# A nanobody against a Citrobacter freundii Dabb family protein

The target is a Dabb family protein from Citrobacter freundii, possibly a single domain of it. The site is mostly helical, presenting R17, R24 and E27 alongside C21, L22, Y25 and Y28, with N31 leading into a loop.

Target sequence: MIRHIVFLSLRKEISKRSVECLMRYFEYVANNVEGCMGFEWGENICNEDVRAGYTHCVVISFRSLIAKETYLILDEHQKLSARLRMAASDIAVADIDVSNVI

Starting nanobody (VHH): QVQLVESGGGLVQAGGSLRLSCAASGISFRINAMAWYRQDPGKQRALVARIFNNGKTNYDDSVKGRFTISRDNAKNTVHLQMNSLKPEDTAVYYCNAFSVEEFEDYWGQGTQVTVSS

The predicted pose of the binder on its target:
């Protein structure tokens, strides 16, 4: 199982309603992939000095690396990416393999 | 004008069942997902179940195995079959619809579900 982790520094001008619509769109695009096993998001509640200014986090669980790569090449993913670039001043991505987690 | 109308709420004893229905009208665009949310007094609305236009579903853990969401895509109608109801399920339930094309959520007025012990 692959965790596709996206940190977003959403611009302060973005309303709570627009954030929610953006996240529903994000979830919709992820669920177009057969191997999407889960979608979670939330506000960053970290108080530690290493927060790095990220305001929100999205976690998509994929059955396999192939499923994640299929997601990344969707036409709808390109449209989503454009919306994210408009809404966020910074985006950071990590992919982790959790197959060996006990 | 988009309207979502919920029905099927009411009073039921614990262990009983209810079926919520929501019909969407005034829609000239695609609805990509429909959902049921619940609201407890003084709290924000919380997702109960969502269904996408491709048939995939998501459930809150507290209702998994007891509730079933279903959708008629042609009619933009969504249902929530609520089985094995508990007093903790007491809330106002709202229908939600999301459109990618409009980049917008639509909400119903809510229907009360009350589960007595």
């Amino acid at each position: 199982m692959i965790r596709h982790i996206v940190f977003l520094s959403l611009r302060k001008e973005i309303s709570k309603r627009s954030v929610e619509c953006l996240m529903r769109y994000f979830e919709y695009v992820a669920n177009n992939v057969e191997g999407c096993m889960g979608f979670e998001w939330g506000e960053n509640i970290c108080n530690e000095d290493v927060r790095a200014g990220y305001t929100h986090c999205v976690v998509i669980s994929f059955r396999s690396l192939i499923a994640k790569e299929t997601y990344l090449i969707l036409d709808e993913h390109q449209k989503l990416s454009a919306r994210l670039r408009m809404a966020a001043s910074d985006i950071a991505v990590a992919d982790i393999d959790v197959s060996n987690v006990i | 004008q988009v309207q979502l109308v919920e029905s099927g709420g009411g009073l039921v004893q614990a262990g009983g069942s209810l079926r919520l229905s929501c019909a969407a009208s005034g829609i000239s665009f695609r609805i990509n997902a429909m959902a049921w949310y619940r609201q407890d007094p003084g709290k924000q609305r919380a997702l109960v179940a969502r269904i996408f236009n491709n048939g995939k579903t998501n459930y809150d853990d507290s209702v998994k195995g007891r509730f079933t969401i279903s959708r008629d895509n042609a009619k933009n109608t969504v249902h929530l079959q609520m089985n094995s109801l508990k007093p903790e399920d007491t809330a106002v339930y709202y229908c939600n619809a999301f459109s990618v094309e409009e980049f917008e959520d639509y909400w119903g007025q809510g229907t009360q579900v009350t589960v007595s012990s």

All structures and outcomes here are inferred from a model's predictions, not measured. Numbering is sequential along each chain, rather than by an antibody scheme. Each design edits the best design so far and is compared with it; only improvements carry forward.

## CDR3 and CDR2 on the helical face

Q: What does F103V do in CDR3?

A: By the model, the design is far less likely to bind. Binder F103 packs against target C21, L22, Y25 and R83, and valine leaves no reliable pose. It is probably too short to cover this patch.

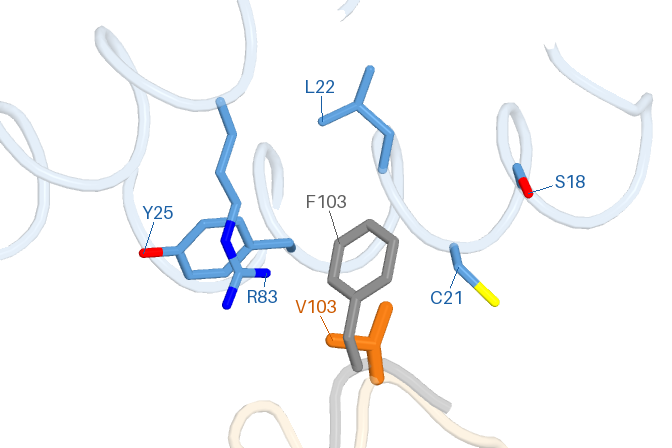
F103V near target C21, L22, Y25 and R83, with the old side chain gray, the new one orange and target residues blue. The close-ups each come from a single predicted structure, whose polar contacts are dashed; the discussion ignores those that don't recur across predictions.

Q: How does F52L fare in CDR2?

A: Binding becomes less likely in the model. The binder's ring lies against target E27, Y28 and N31. With leucine the placement is uncertain, so there are no new contacts to interpret.

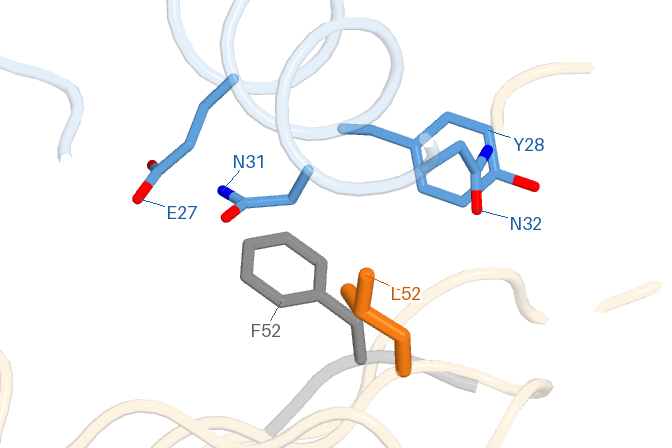
F52L beside target E27, Y28 and N31.

Q: What about F103P?

A: The model finds this design much less likely to bind and cannot place it with confidence. Proline removes the ring from target C21, L22, Y25 and R83, and may also constrain the loop.

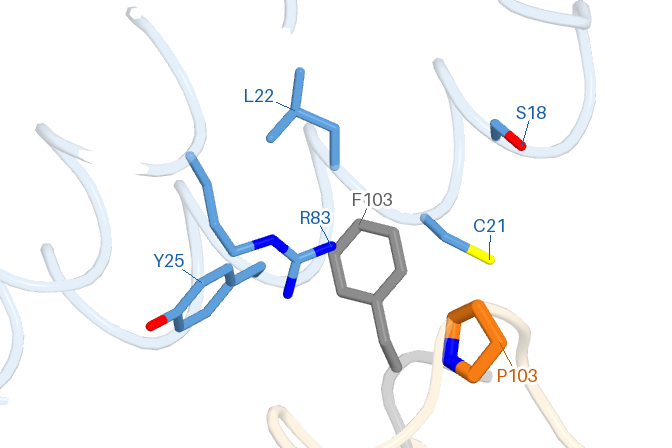
F103P beside target C21, L22, Y25 and R83.

## Around target Y28 and R24

Q: What follows from N53D in CDR2?

A: The design is far more likely to bind, by the model, and the edit is kept. Asparagine only grazes target Y28, whereas aspartate packs against it and forms a hydrogen bond. A carboxylate is a good acceptor for a tyrosine hydroxyl, which may explain the gain.

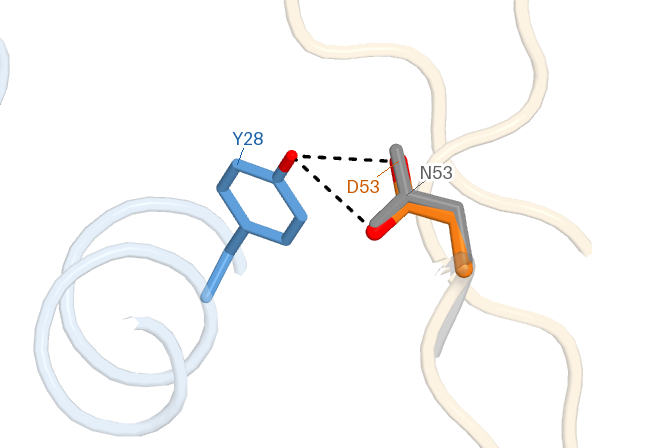
N53D beside target Y28.

Q: How does A33T fare in CDR1?

A: The model makes binding more likely, so this edit stays too. Alanine has no consistent contact, and threonine just brushes target R24 and Y28. The benefit may be indirect: binder N96 replaces Y37 in hydrogen bonding to target R24, while binder D105 stops packing on that arginine and is no longer near the like charge of target E20.

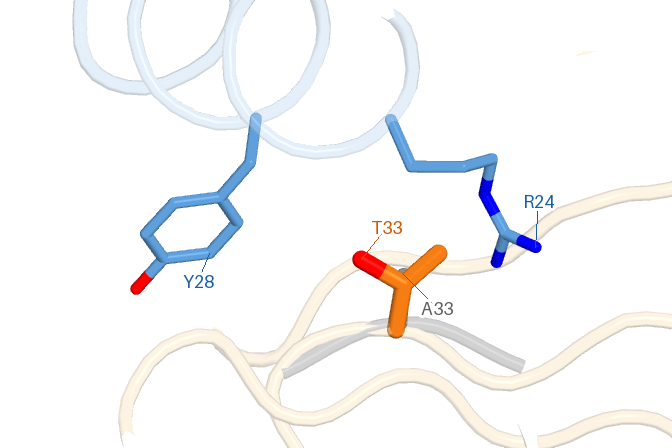
A33T beside target R24 and Y28.

Q: What does V100L do in CDR3?

A: Predicted binding becomes far less likely. Both side chains pack against target Y25 and Y28, so the contacts do not explain the drop. The longer leucine may fit awkwardly.

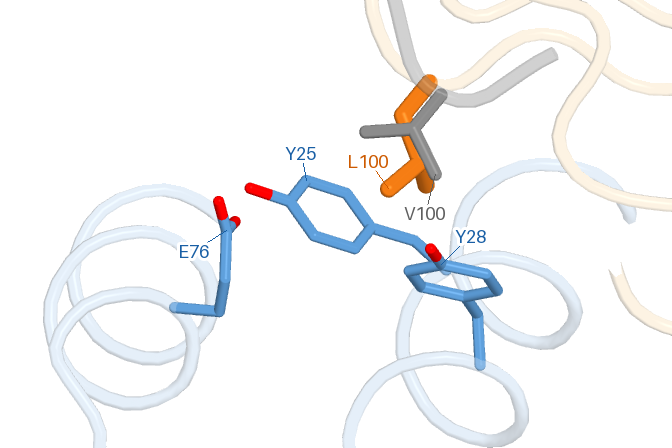
V100L beside target Y25, Y28 and E76.

Q: What happens with N32T in CDR1 together with F52V?

A: The pair is much less likely to bind, by the model, and has no dependable pose. Binder N32 hydrogen bonds to and packs against target Y28, which F52 also touches. Either change could disturb that region, and their effects cannot be separated.

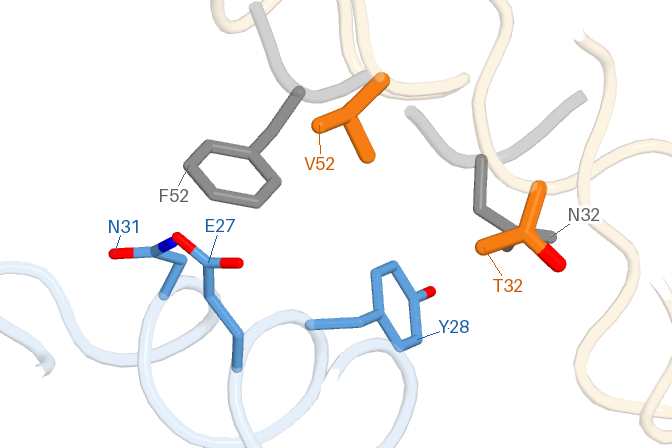
N32T and F52V beside target E27, Y28 and N31.

## CDR3 around target Y25

Q: How does F98L fare?

A: The modelled chance of binding falls sharply. Phenylalanine spans target C21, R24 and Y25, but leucine reaches only R24. Binder Y37 regains its hydrogen bond to R24, while R50 stops packing on target E27 and K56 loses its bond to the target's V33 backbone. The ring may help seat the whole interface.

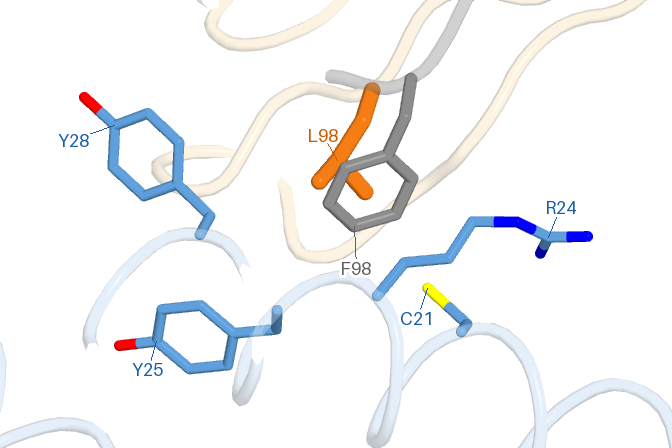
F98L beside target C21, R24, Y25 and Y28.

Q: What about F52V combined with F103W?

A: By the model, this design is far less likely to bind. Tryptophan keeps the contacts with target C21, L22, Y25 and R83. Valine retains target Y28 but loses E27 and N31, and binder N54 loses its hydrogen bond to the N31 backbone. That points toward valine, though neither edit is tested alone.

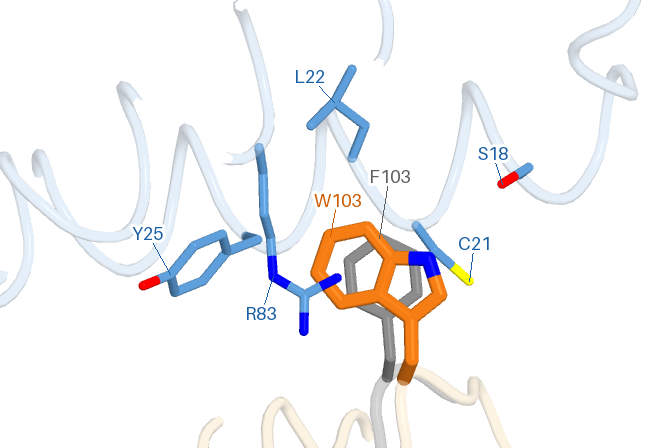
F103W beside target C21, L22, Y25 and R83.

Q: What does F98M do?

A: Binding is much less likely in the model, which finds no trustworthy pose. Flexible methionine, like leucine, is hydrophobic but lacks a flat ring, suggesting that shape matters against target C21, R24 and Y25.

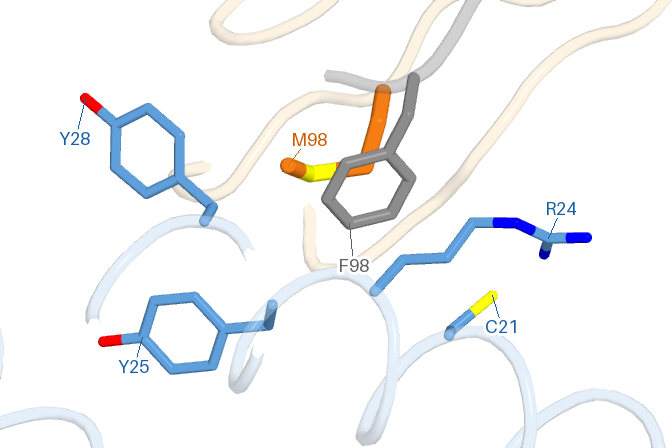
F98M beside target C21, R24, Y25 and Y28.

Q: How do N96D and V100G fare together?

A: The model rates the pair less likely to bind. Aspartate turns the hydrogen bond with target R24 into a salt bridge, while glycine gives up packing on target Y25 and Y28, only skimming Y25 and R83. Lost packing may outweigh the charge pairing, but neither edit is isolated.

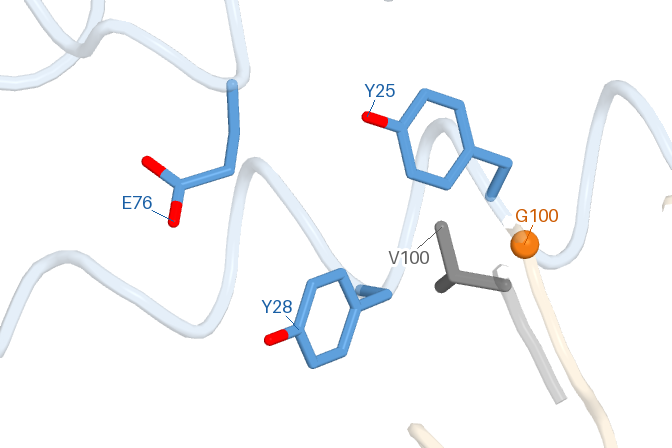
V100G beside target Y25, Y28 and E76.

## The charged flanks and the CDR3 loop

Q: What follows from N58K in CDR2 with E104D in CDR3?

A: This design is more likely to bind, by the model, and both edits carry forward. Binder N58 by now only brushes target E27 and N31; the longer, positive lysine forms a salt bridge with E27 and a hydrogen bond to the target's F39 backbone. Binder R50 stops packing on E27, and D104 preserves the salt bridge with target R17. Lysine's new contacts are a plausible cause, but the credit belongs to the pair.

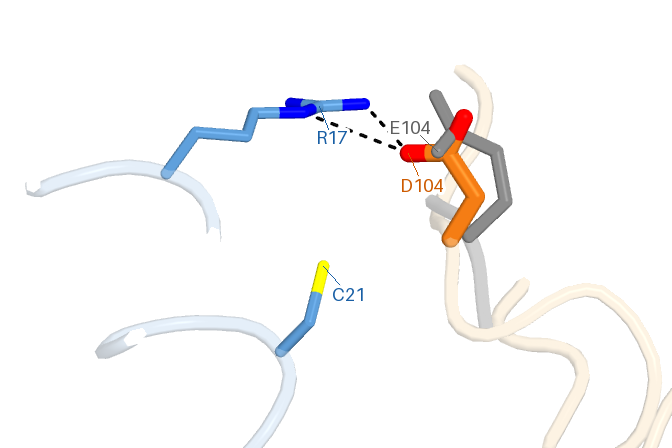
E104D beside target R17 and C21.

Q: What does E102A do?

A: The predicted likelihood of binding is about the same. Neither side chain makes lasting contact with the target, so this charge seems dispensable. Glutamate stays.

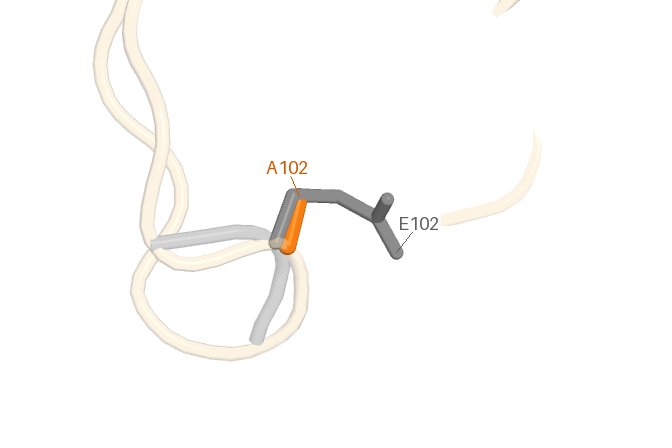
E102A, with no target residue close enough to draw.

Q: How does F103Y fare?

A: The model finds it about as likely to bind, so phenylalanine remains. Tyrosine still packs on target C21, Y25 and R83, and trades packing on L22 for a hydrogen bond to its backbone. Given the valine and proline results, the aromatic ring appears to be what counts.

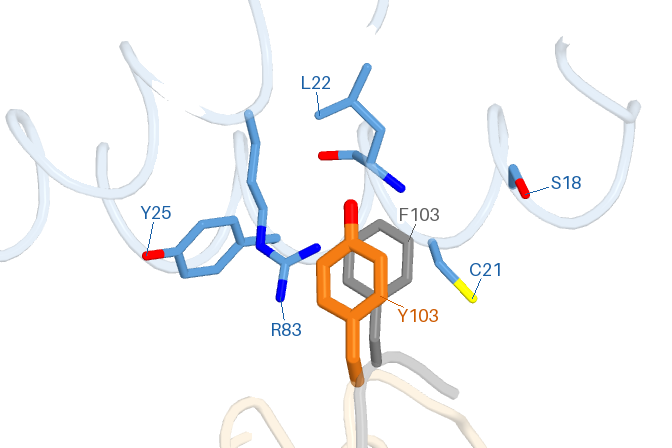
F103Y beside target C21, L22, Y25 and R83.

Q: What about N96P?

A: It is far less likely to bind, by the model. The hydrogen bond to target R24 disappears, and proline makes no stable contact. Proline could also distort the backbone at the base of CDR3.

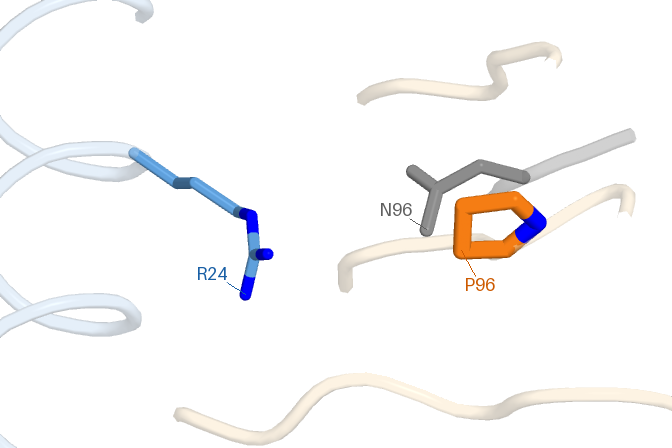
N96P beside target R24.

## CDR2 and CDR1 from target Y28 to the loop

Q: What does F52L do in the present background?

A: The modelled likelihood of binding hardly changes, and the edit is not kept. Leucine holds target N31 but loses E27 and Y28, and binder K56 loses its bond to the target's C36 backbone. The same edit hurt earlier, so the contacts added since may make the ring less necessary.

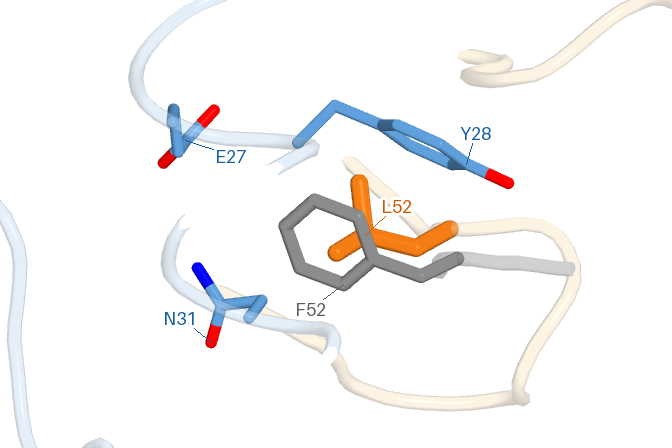
F52L beside target E27, Y28 and N31.

Q: How does K56L fare?

A: Binding becomes less likely, by the model. Leucine still packs on target N31, but has no amino group to hydrogen bond with the target backbone at V33 and C36. Binder K58 also loses its bond to target F39. This loop seems to want a donor.

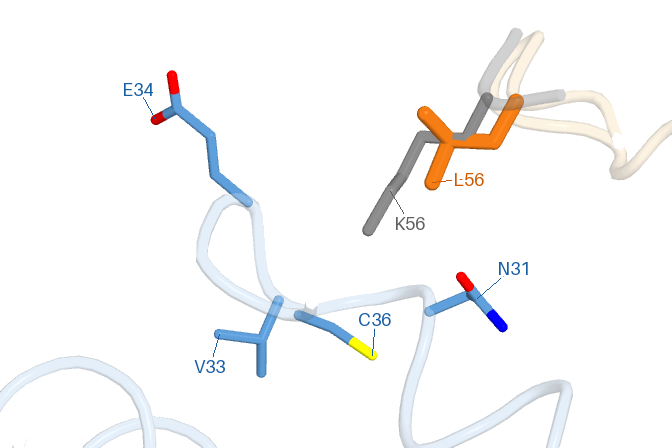
K56L beside target N31, V33, E34 and C36.

Q: What does N32W do?

A: The model makes the design far less likely to bind. Asparagine's hydrogen bond and packing with target Y28 vanish, and tryptophan settles on no target residue. It is probably too bulky to take the same position.

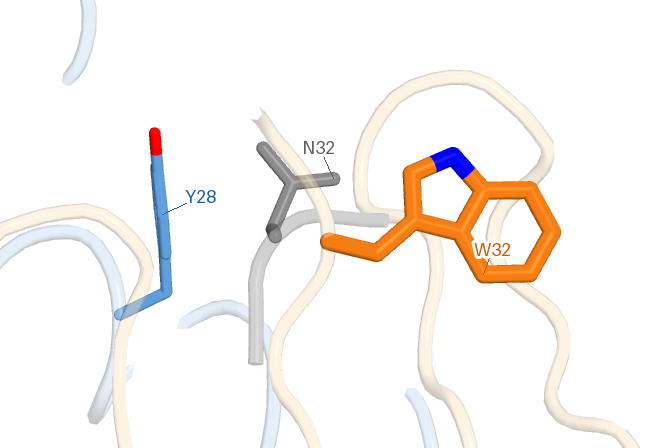
N32W beside target Y28.

## What this target wants

The best design overall carries A33T, N53D, N58K and E104D. By the model, it is far more likely to bind than the start, and its interface is confidently predicted.

Final sequence: QVQLVESGGGLVQAGGSLRLSCAASGISFRINTMAWYRQDPGKQRALVARIFDNGKTKYDDSVKGRFTISRDNAKNTVHLQMNSLKPEDTAVYYCNAFSVEEFDDYWGQGTQVTVSS

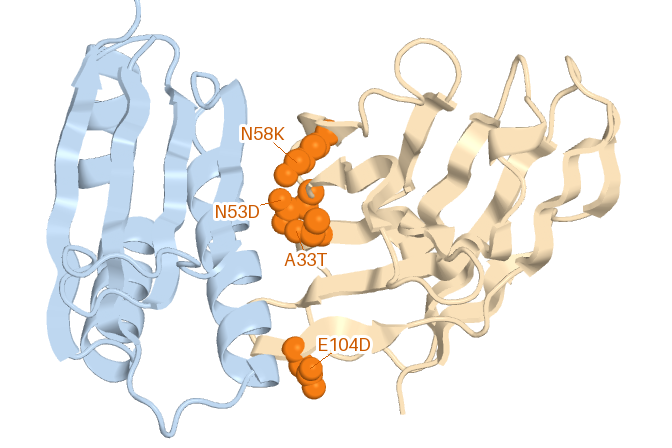
The final complex, with the target pale blue, the binder pale orange and side chains that differ from the start as orange spheres.

The predictions favor aromatic cover for the patch around target C21 and Y25: phenylalanine at binder position 98, phenylalanine or tyrosine at 103, and compact valine at 100. Target Y28 suits small polar partners, binder N32 and D53, with T33 nearby. Binder F52 is the safer choice beside it, though leucine is tolerated in the improved background.

Around this core, the predictions favor complementary charges and hydrogen bonds. Binder R50 and K58 meet target E27, D104 and D105 meet target R17, and N96 and D105 meet target R24. Binder N54 and K56 hydrogen bond to the target backbone at N31 and in the following loop.

They disfavor leucine or methionine at binder position 98, valine or proline at 103, leucine at 56 or 100, proline at 96 and tryptophan at 32.